# Fitting an antibody to a phage head-to-tail stopper

How do you grip a surface where positive and negative charges sit side by side, next to aromatic rings and exposed backbone? Each polar group that a binder covers gives up water and needs a suitable partner in return. That is the problem posed by this site on the head-to-tail stopper of an unclassified Caudoviricetes phage.

Target sequence: MSAREELAGIIGGKLIMRSSMTETADAILAAGYRKPRTITTAKELDALPDGSIVAGDWATYQLVFGSWVTLGGPGTVQPTLPATVLHEPEKRA

Starting antibody Fv: VH: QVQLVQSGAEVKKPGSSVKVSCKTSGGLFKNNVMNWVRQAPGQGPEWMGRVYLEDDDTNYAQKFQGRITITADKSTSTAYMELSSLTSEDTAIYYCARRDLLTGSKPFDYWGQGTLVTVSS VL: QSVLTQPPSASGTPGQRVTISCSGSSSNIGSYGANWYQHLPGTAPKLLMSSGTIRASGVPARFSGSKSGTSASLAISGLRSEDEADYYCASRDSDTNEWVFGGGTKLTVL

Every structure and binding outcome here is a model's prediction, computed rather than measured. Residues are numbered sequentially along each chain. Each mutant is compared with the reference, the best design so far, and its edits carry forward only if it ranks higher.

## Phenylalanine in place of light-chain Tyr32

Tyr32 rests against target Asp50 and Gly66, and this edit removes its hydroxyl. The mutant ranks about level with the reference. Phenylalanine keeps both contacts, suggesting that the hydroxyl adds little.

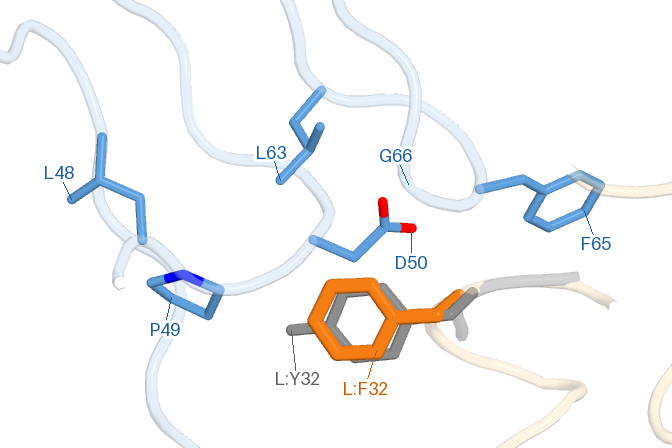
Phenylalanine (new, orange) in place of light-chain Tyr32 (old, gray), with target residues including Asp50, Phe65 and Gly66 in blue. Dashes in these pictures mark polar contacts in a single prediction; the description keeps to bonds found in a majority of the models.

## Asparagine in place of heavy-chain Gly104, arginine in place of light-chain Ser31

Gly104 makes a backbone-to-backbone hydrogen bond with target Trp68, while Ser31 grazes target Asp50, Phe65 and Gly66. The ranking is essentially unchanged.

Asn104 lies against target Ser67 and Trp68 and hydrogen-bonds to the backbones of Trp68 and Thr76. Arg31 meets target Asp50. The added contacts may only repay the cost of displacing water, or the edits may offset each other.

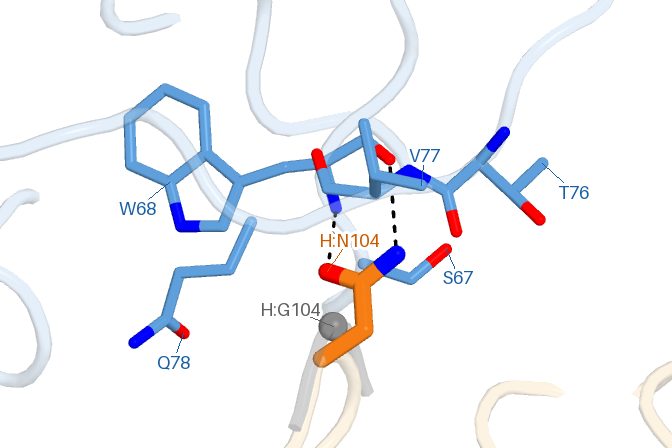
Asparagine in place of heavy-chain Gly104, with target Ser67, Trp68 and Thr76.

## Asparagine in place of heavy-chain Gly104, leucine in place of light-chain Tyr32

The glycine bonded to target Trp68 changes again, now together with the tyrosine against target Asp50 and Gly66. This mutant ranks far higher and becomes the reference.

Asn104 makes the same contacts as before and adds target Val77, while Leu32 keeps only Asp50. Heavy-chain Asp55 loses its packing against target Lys43, and light-chain Ser51 its hydrogen bonds to target Phe65 and Ser67. The smaller leucine may let the asparagine settle in, but neither edit is tested alone.

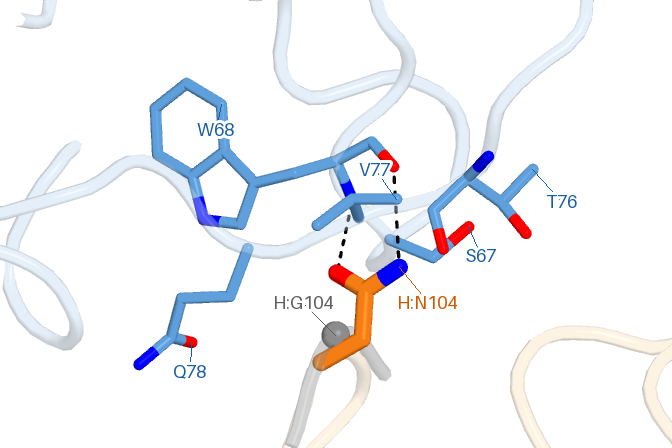
Asparagine in place of heavy-chain Gly104, with target Ser67, Trp68, Thr76 and Val77.

## Histidine in place of heavy-chain Asp55, methionine in place of light-chain Gly33

Asp55 forms a salt bridge with target Lys43, and Gly33 brushes target Phe65. The calculation strongly disfavors the pair and yields no reliable pose. Losing a negative charge or crowding the glycine's space could each be responsible.

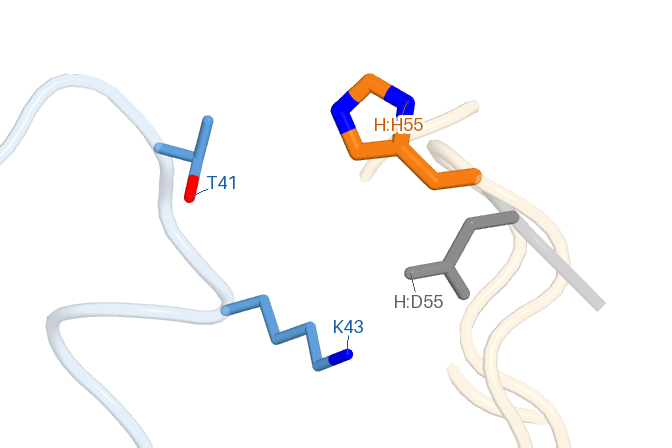
Histidine in place of heavy-chain Asp55, with target Thr41 and Lys43.

## Aspartate in place of heavy-chain Ser105, tyrosine in place of light-chain Gly30

Ser105 skims target Gly66 and Ser67, as Gly30 does target Phe65. The mutant ranks lower. Both replacements remain marginal contacts, and light-chain Ser51 regains its hydrogen bond to target Ser67, so the contacts do not explain the drop.

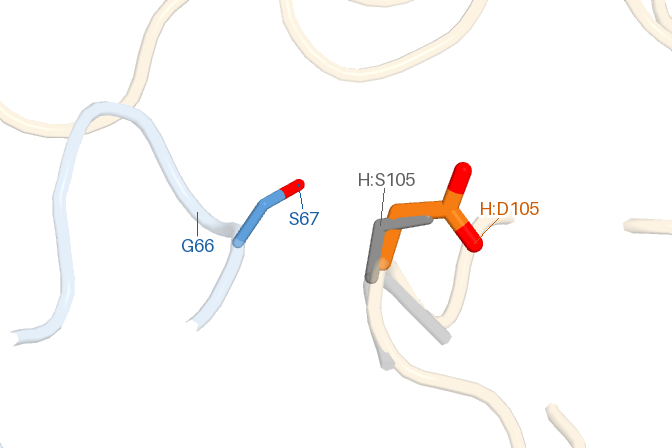
Aspartate in place of heavy-chain Ser105, with target Gly66 and Ser67.

## Arginine in place of light-chain Asp95

Asp95 forms a salt bridge with target Arg92, near the target's C-terminus. Reversing the aspartate's charge is favored by the calculation, and Arg95 joins the reference.

The new arginine lies along target Arg92 and Ala93. Light-chain Ser26 gains a hydrogen bond to the Ala93 backbone, and the light-chain Gly30 backbone gains one to target Arg92, though light-chain Leu32 loses its packing against target Asp50. A broader hold on the tail seems to outweigh the lost salt bridge.

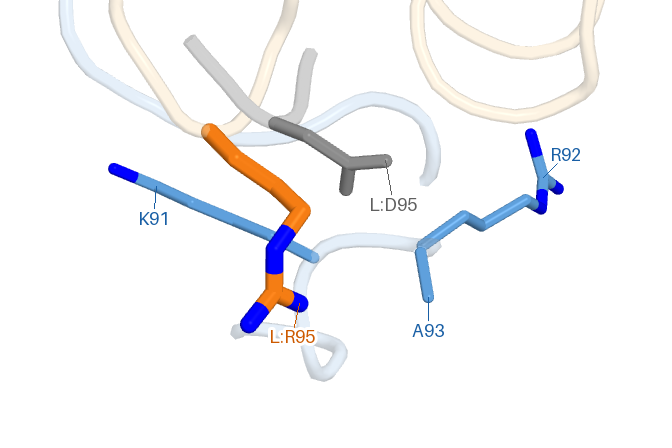
Arginine in place of light-chain Asp95, with target Lys91, Arg92 and Ala93.

## Threonine in place of heavy-chain Lys106, arginine in place of light-chain Ser27

Lys106 sits against target Asp46 and hydrogen-bonds to target Gln78, while Ser27 touches target Ala93. Together the edits rank lower.

Arg27 keeps the Ala93 contact, but Thr106 hardly reaches Asp46 and misses Gln78. Heavy-chain Ser105 gains packing against target Ser67, while hydrogen bonds to the target backbone at Asp46, Thr76 and Ala93 disappear. Threonine may be too short, though the arginine could share the blame.

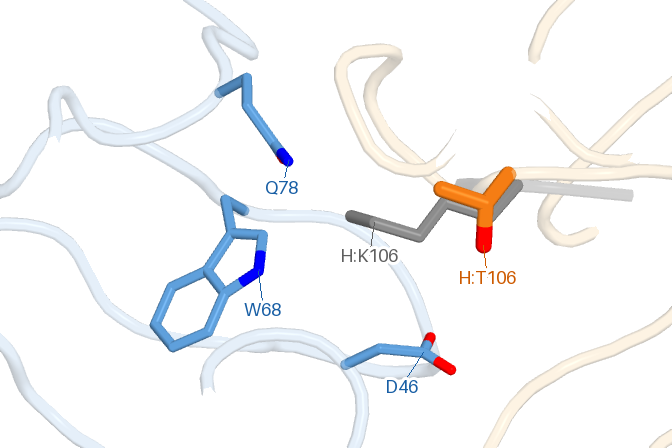
Threonine in place of heavy-chain Lys106, with target Asp46, Trp68 and Gln78.

## Proline in place of heavy-chain Ser105, asparagine in place of light-chain Gly52

Ser105 lightly touches target Gly66 and Ser67, and Gly52 has no consistent partner. The mutant ranks higher, so both edits enter the reference.

Pro105 nestles against target Ser67, and Asn52 grazes target Phe65. Heavy-chain Asn104 trades its hydrogen bond to target Thr76 for packing against Gln78, and light-chain Leu32 returns to target Asp50. Proline may stiffen its loop in a useful shape, but its effect cannot be separated from that of Asn52.

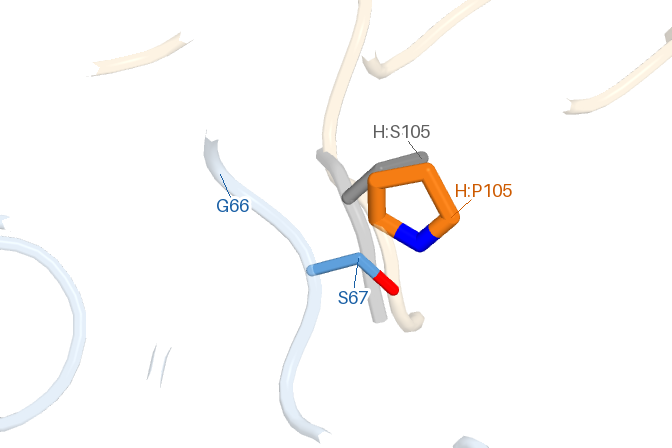
Proline in place of heavy-chain Ser105, with target Gly66 and Ser67.

## Tyrosine in place of heavy-chain Asp57

Asp57 makes a salt bridge with target Lys43. With tyrosine there, the design ranks far lower. The new side chain still lies against the lysine, which suggests that packing cannot substitute for the negative charge.

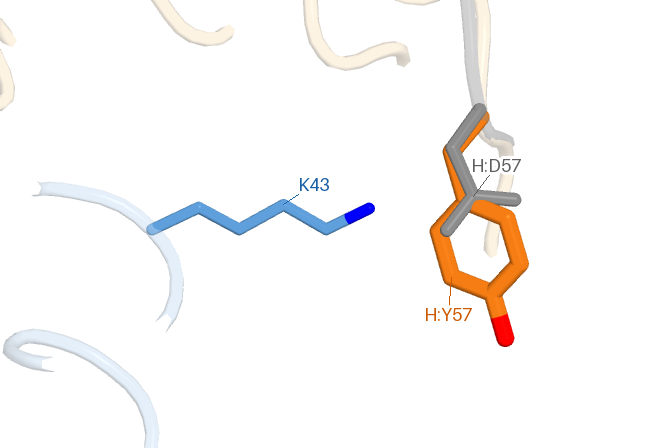
Tyrosine in place of heavy-chain Asp57, with target Lys43.

## Glutamate in place of light-chain Gly30

Gly30 makes only glancing contact with target Phe65. The calculation disfavors this edit.

Glu30 gains a salt bridge to target Arg92, but light-chain Ser27 leaves target Ala93, and light-chain Arg92 loses its hydrogen bond to the target's Asp46 backbone. The earlier mutant with tyrosine here also ranks lower, so glycine's small size or flexibility may matter.

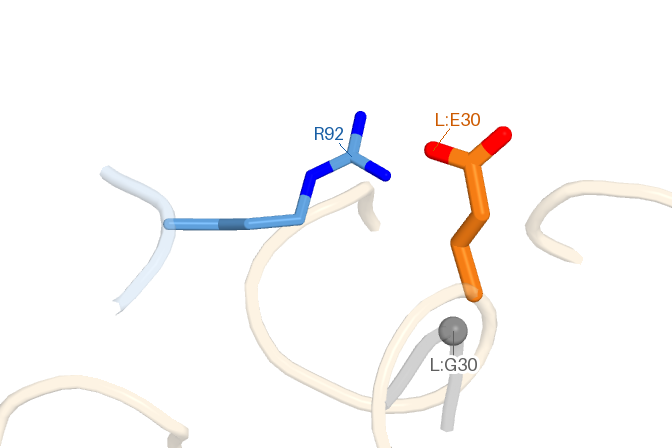
Glutamate in place of light-chain Gly30, with target Arg92.

## Leucine in place of heavy-chain Tyr52, arginine in place of light-chain Ser27

Tyr52 leans on target Lys43, and Ser27 on target Ala93. This mutant ranks far lower, with no trustworthy pose to inspect. Aromatic rings pair well with lysine, so losing one is a plausible cause, although Arg27 also appears in an earlier disfavored pair.

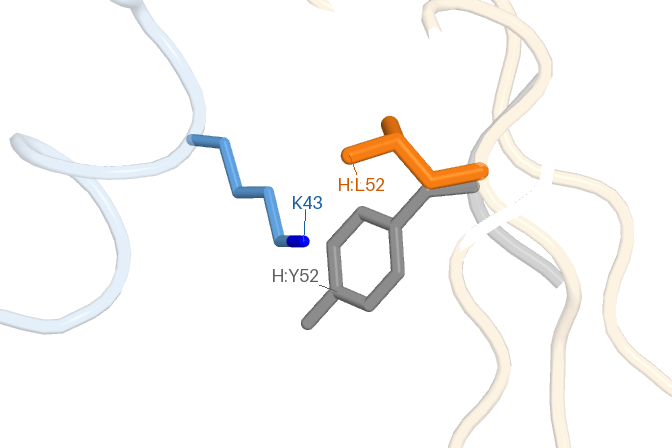
Leucine in place of heavy-chain Tyr52, overlaid on the reference's pose beside target Lys43.

## Isoleucine in place of heavy-chain Asn104, leucine in place of light-chain Arg95

Asn104 contacts target Ser67, Trp68, Val77 and Gln78 and hydrogen-bonds to the Trp68 backbone. Arg95 lies along target Arg92 and Ala93. The hydrophobic pair is strongly disfavored.

Packing remains extensive: Ile104 touches target Trp68 and Thr76 through Gln78, and Leu95 spans target Lys91 through Ala93. Light-chain Ser51 even regains its bond to target Ser67. Yet the Trp68 hydrogen bond is gone, as is packing by heavy-chain Pro105 and light-chain Ser27. Polar chemistry probably matters at one or both edited positions.

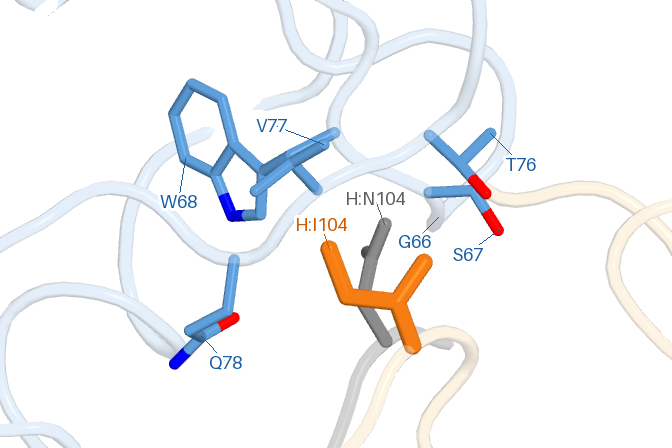
Isoleucine in place of heavy-chain Asn104, with target Trp68, Thr76, Val77 and Gln78.

## Glutamine in place of heavy-chain Tyr52

The tyrosine against target Lys43 now changes alone. The result ranks far lower than the reference.

The pose shifts, bringing Gln52 against target Pro82, and the light chain loses contacts with target Ala93 and the Asp46 backbone. Consistent with the leucine mutant at this position, the ring appears to help orient the whole antibody.

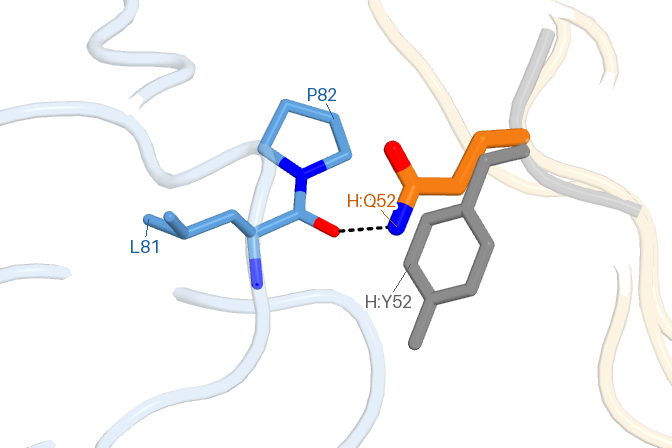
Glutamine in place of heavy-chain Tyr52, with the reference overlaid on the new pose near target Leu81 and Pro82.

## Alanine in place of heavy-chain Pro107, aspartate in place of light-chain Arg95

Pro107 has no lasting target contact, while Arg95, here reverting to its starting identity, touches target Arg92 and Ala93. The calculation strongly disfavors the mutant and cannot place it with confidence. The reversion probably gives up the earlier gain at the tail, and alanine may also loosen the heavy-chain loop.

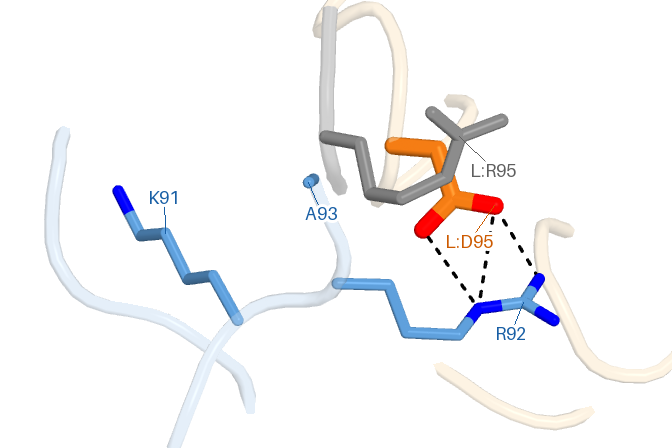
Aspartate in place of light-chain Arg95, with target Lys91, Arg92 and Ala93.

## Tyrosine in place of heavy-chain Thr103, lysine in place of light-chain Arg92

Thr103 brushes target Gln78. Light-chain Arg92 holds target Asp46 through a salt bridge and a hydrogen bond to its backbone. The pair of edits ranks far lower.

Tyr103 still only brushes Gln78, and Lys92 finds no stable partner. Heavy-chain Asp55 regains packing against target Lys43, but light-chain Ser26 and Ser27 release target Ala93. Lysine probably cannot reproduce arginine's forked hydrogen bonding, though tyrosine's bulk may contribute.

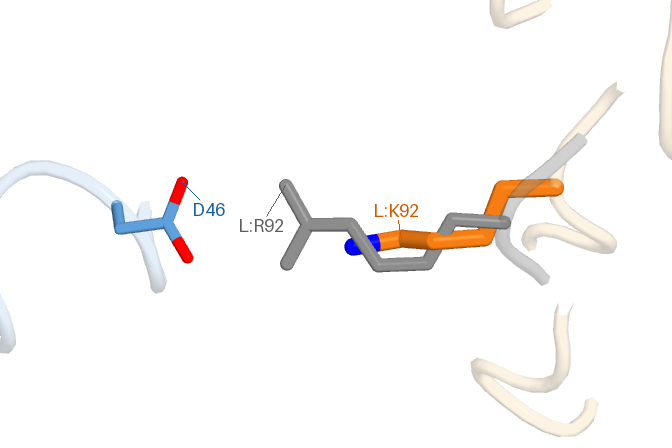
Lysine in place of light-chain Arg92, with target Asp46.

## What this target wants

The best design is the mutant that introduces heavy-chain Pro105 and light-chain Asn52, while carrying heavy-chain Asn104 and light-chain Leu32 and Arg95. It ranks far higher than the start, and its interface is predicted with confidence.

Final sequence: VH: QVQLVQSGAEVKKPGSSVKVSCKTSGGLFKNNVMNWVRQAPGQGPEWMGRVYLEDDDTNYAQKFQGRITITADKSTSTAYMELSSLTSEDTAIYYCARRDLLTNPKPFDYWGQGTLVTVSS VL: QSVLTQPPSASGTPGQRVTISCSGSSSNIGSLGANWYQHLPGTAPKLLMSSNTIRASGVPARFSGSKSGTSASLAISGLRSEDEADYYCASRDSRTNEWVFGGGTKLTVL

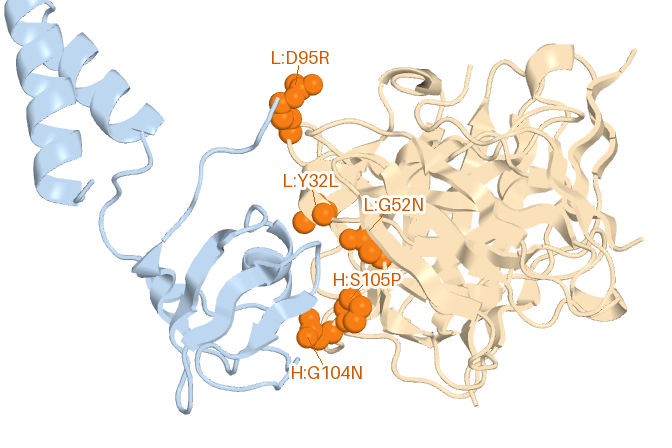
The final complex, with the target pale blue, the antibody pale orange and side chains that differ from the start as orange spheres.

The predictions favor matching the charges on the target's helix. Target Lys43 takes carboxylates at heavy-chain positions 55 and 57 and an aromatic ring at 52. Target Asp46 takes heavy-chain Arg99 and light-chain Arg92. Heavy-chain Leu101, never edited, lies across both target residues.

Around target Ser67, Trp68 and Gln78, the favored heavy-chain loop offers a hydrogen-bonding asparagine at 104, proline at 105 and a long lysine at 106, accompanied by light-chain Leu32 against target Asp50. These preferences all rest on paired edits. At the target's tail, a single edit supports arginine over aspartate at light-chain position 95.

The calculations argue against removing the acids or ring around target Lys43, enlarging light-chain Gly30, or assuming that lysine can stand in for arginine. Nor is extra packing or a new salt bridge necessarily favored when it costs existing hydrogen bonds to the target's backbone.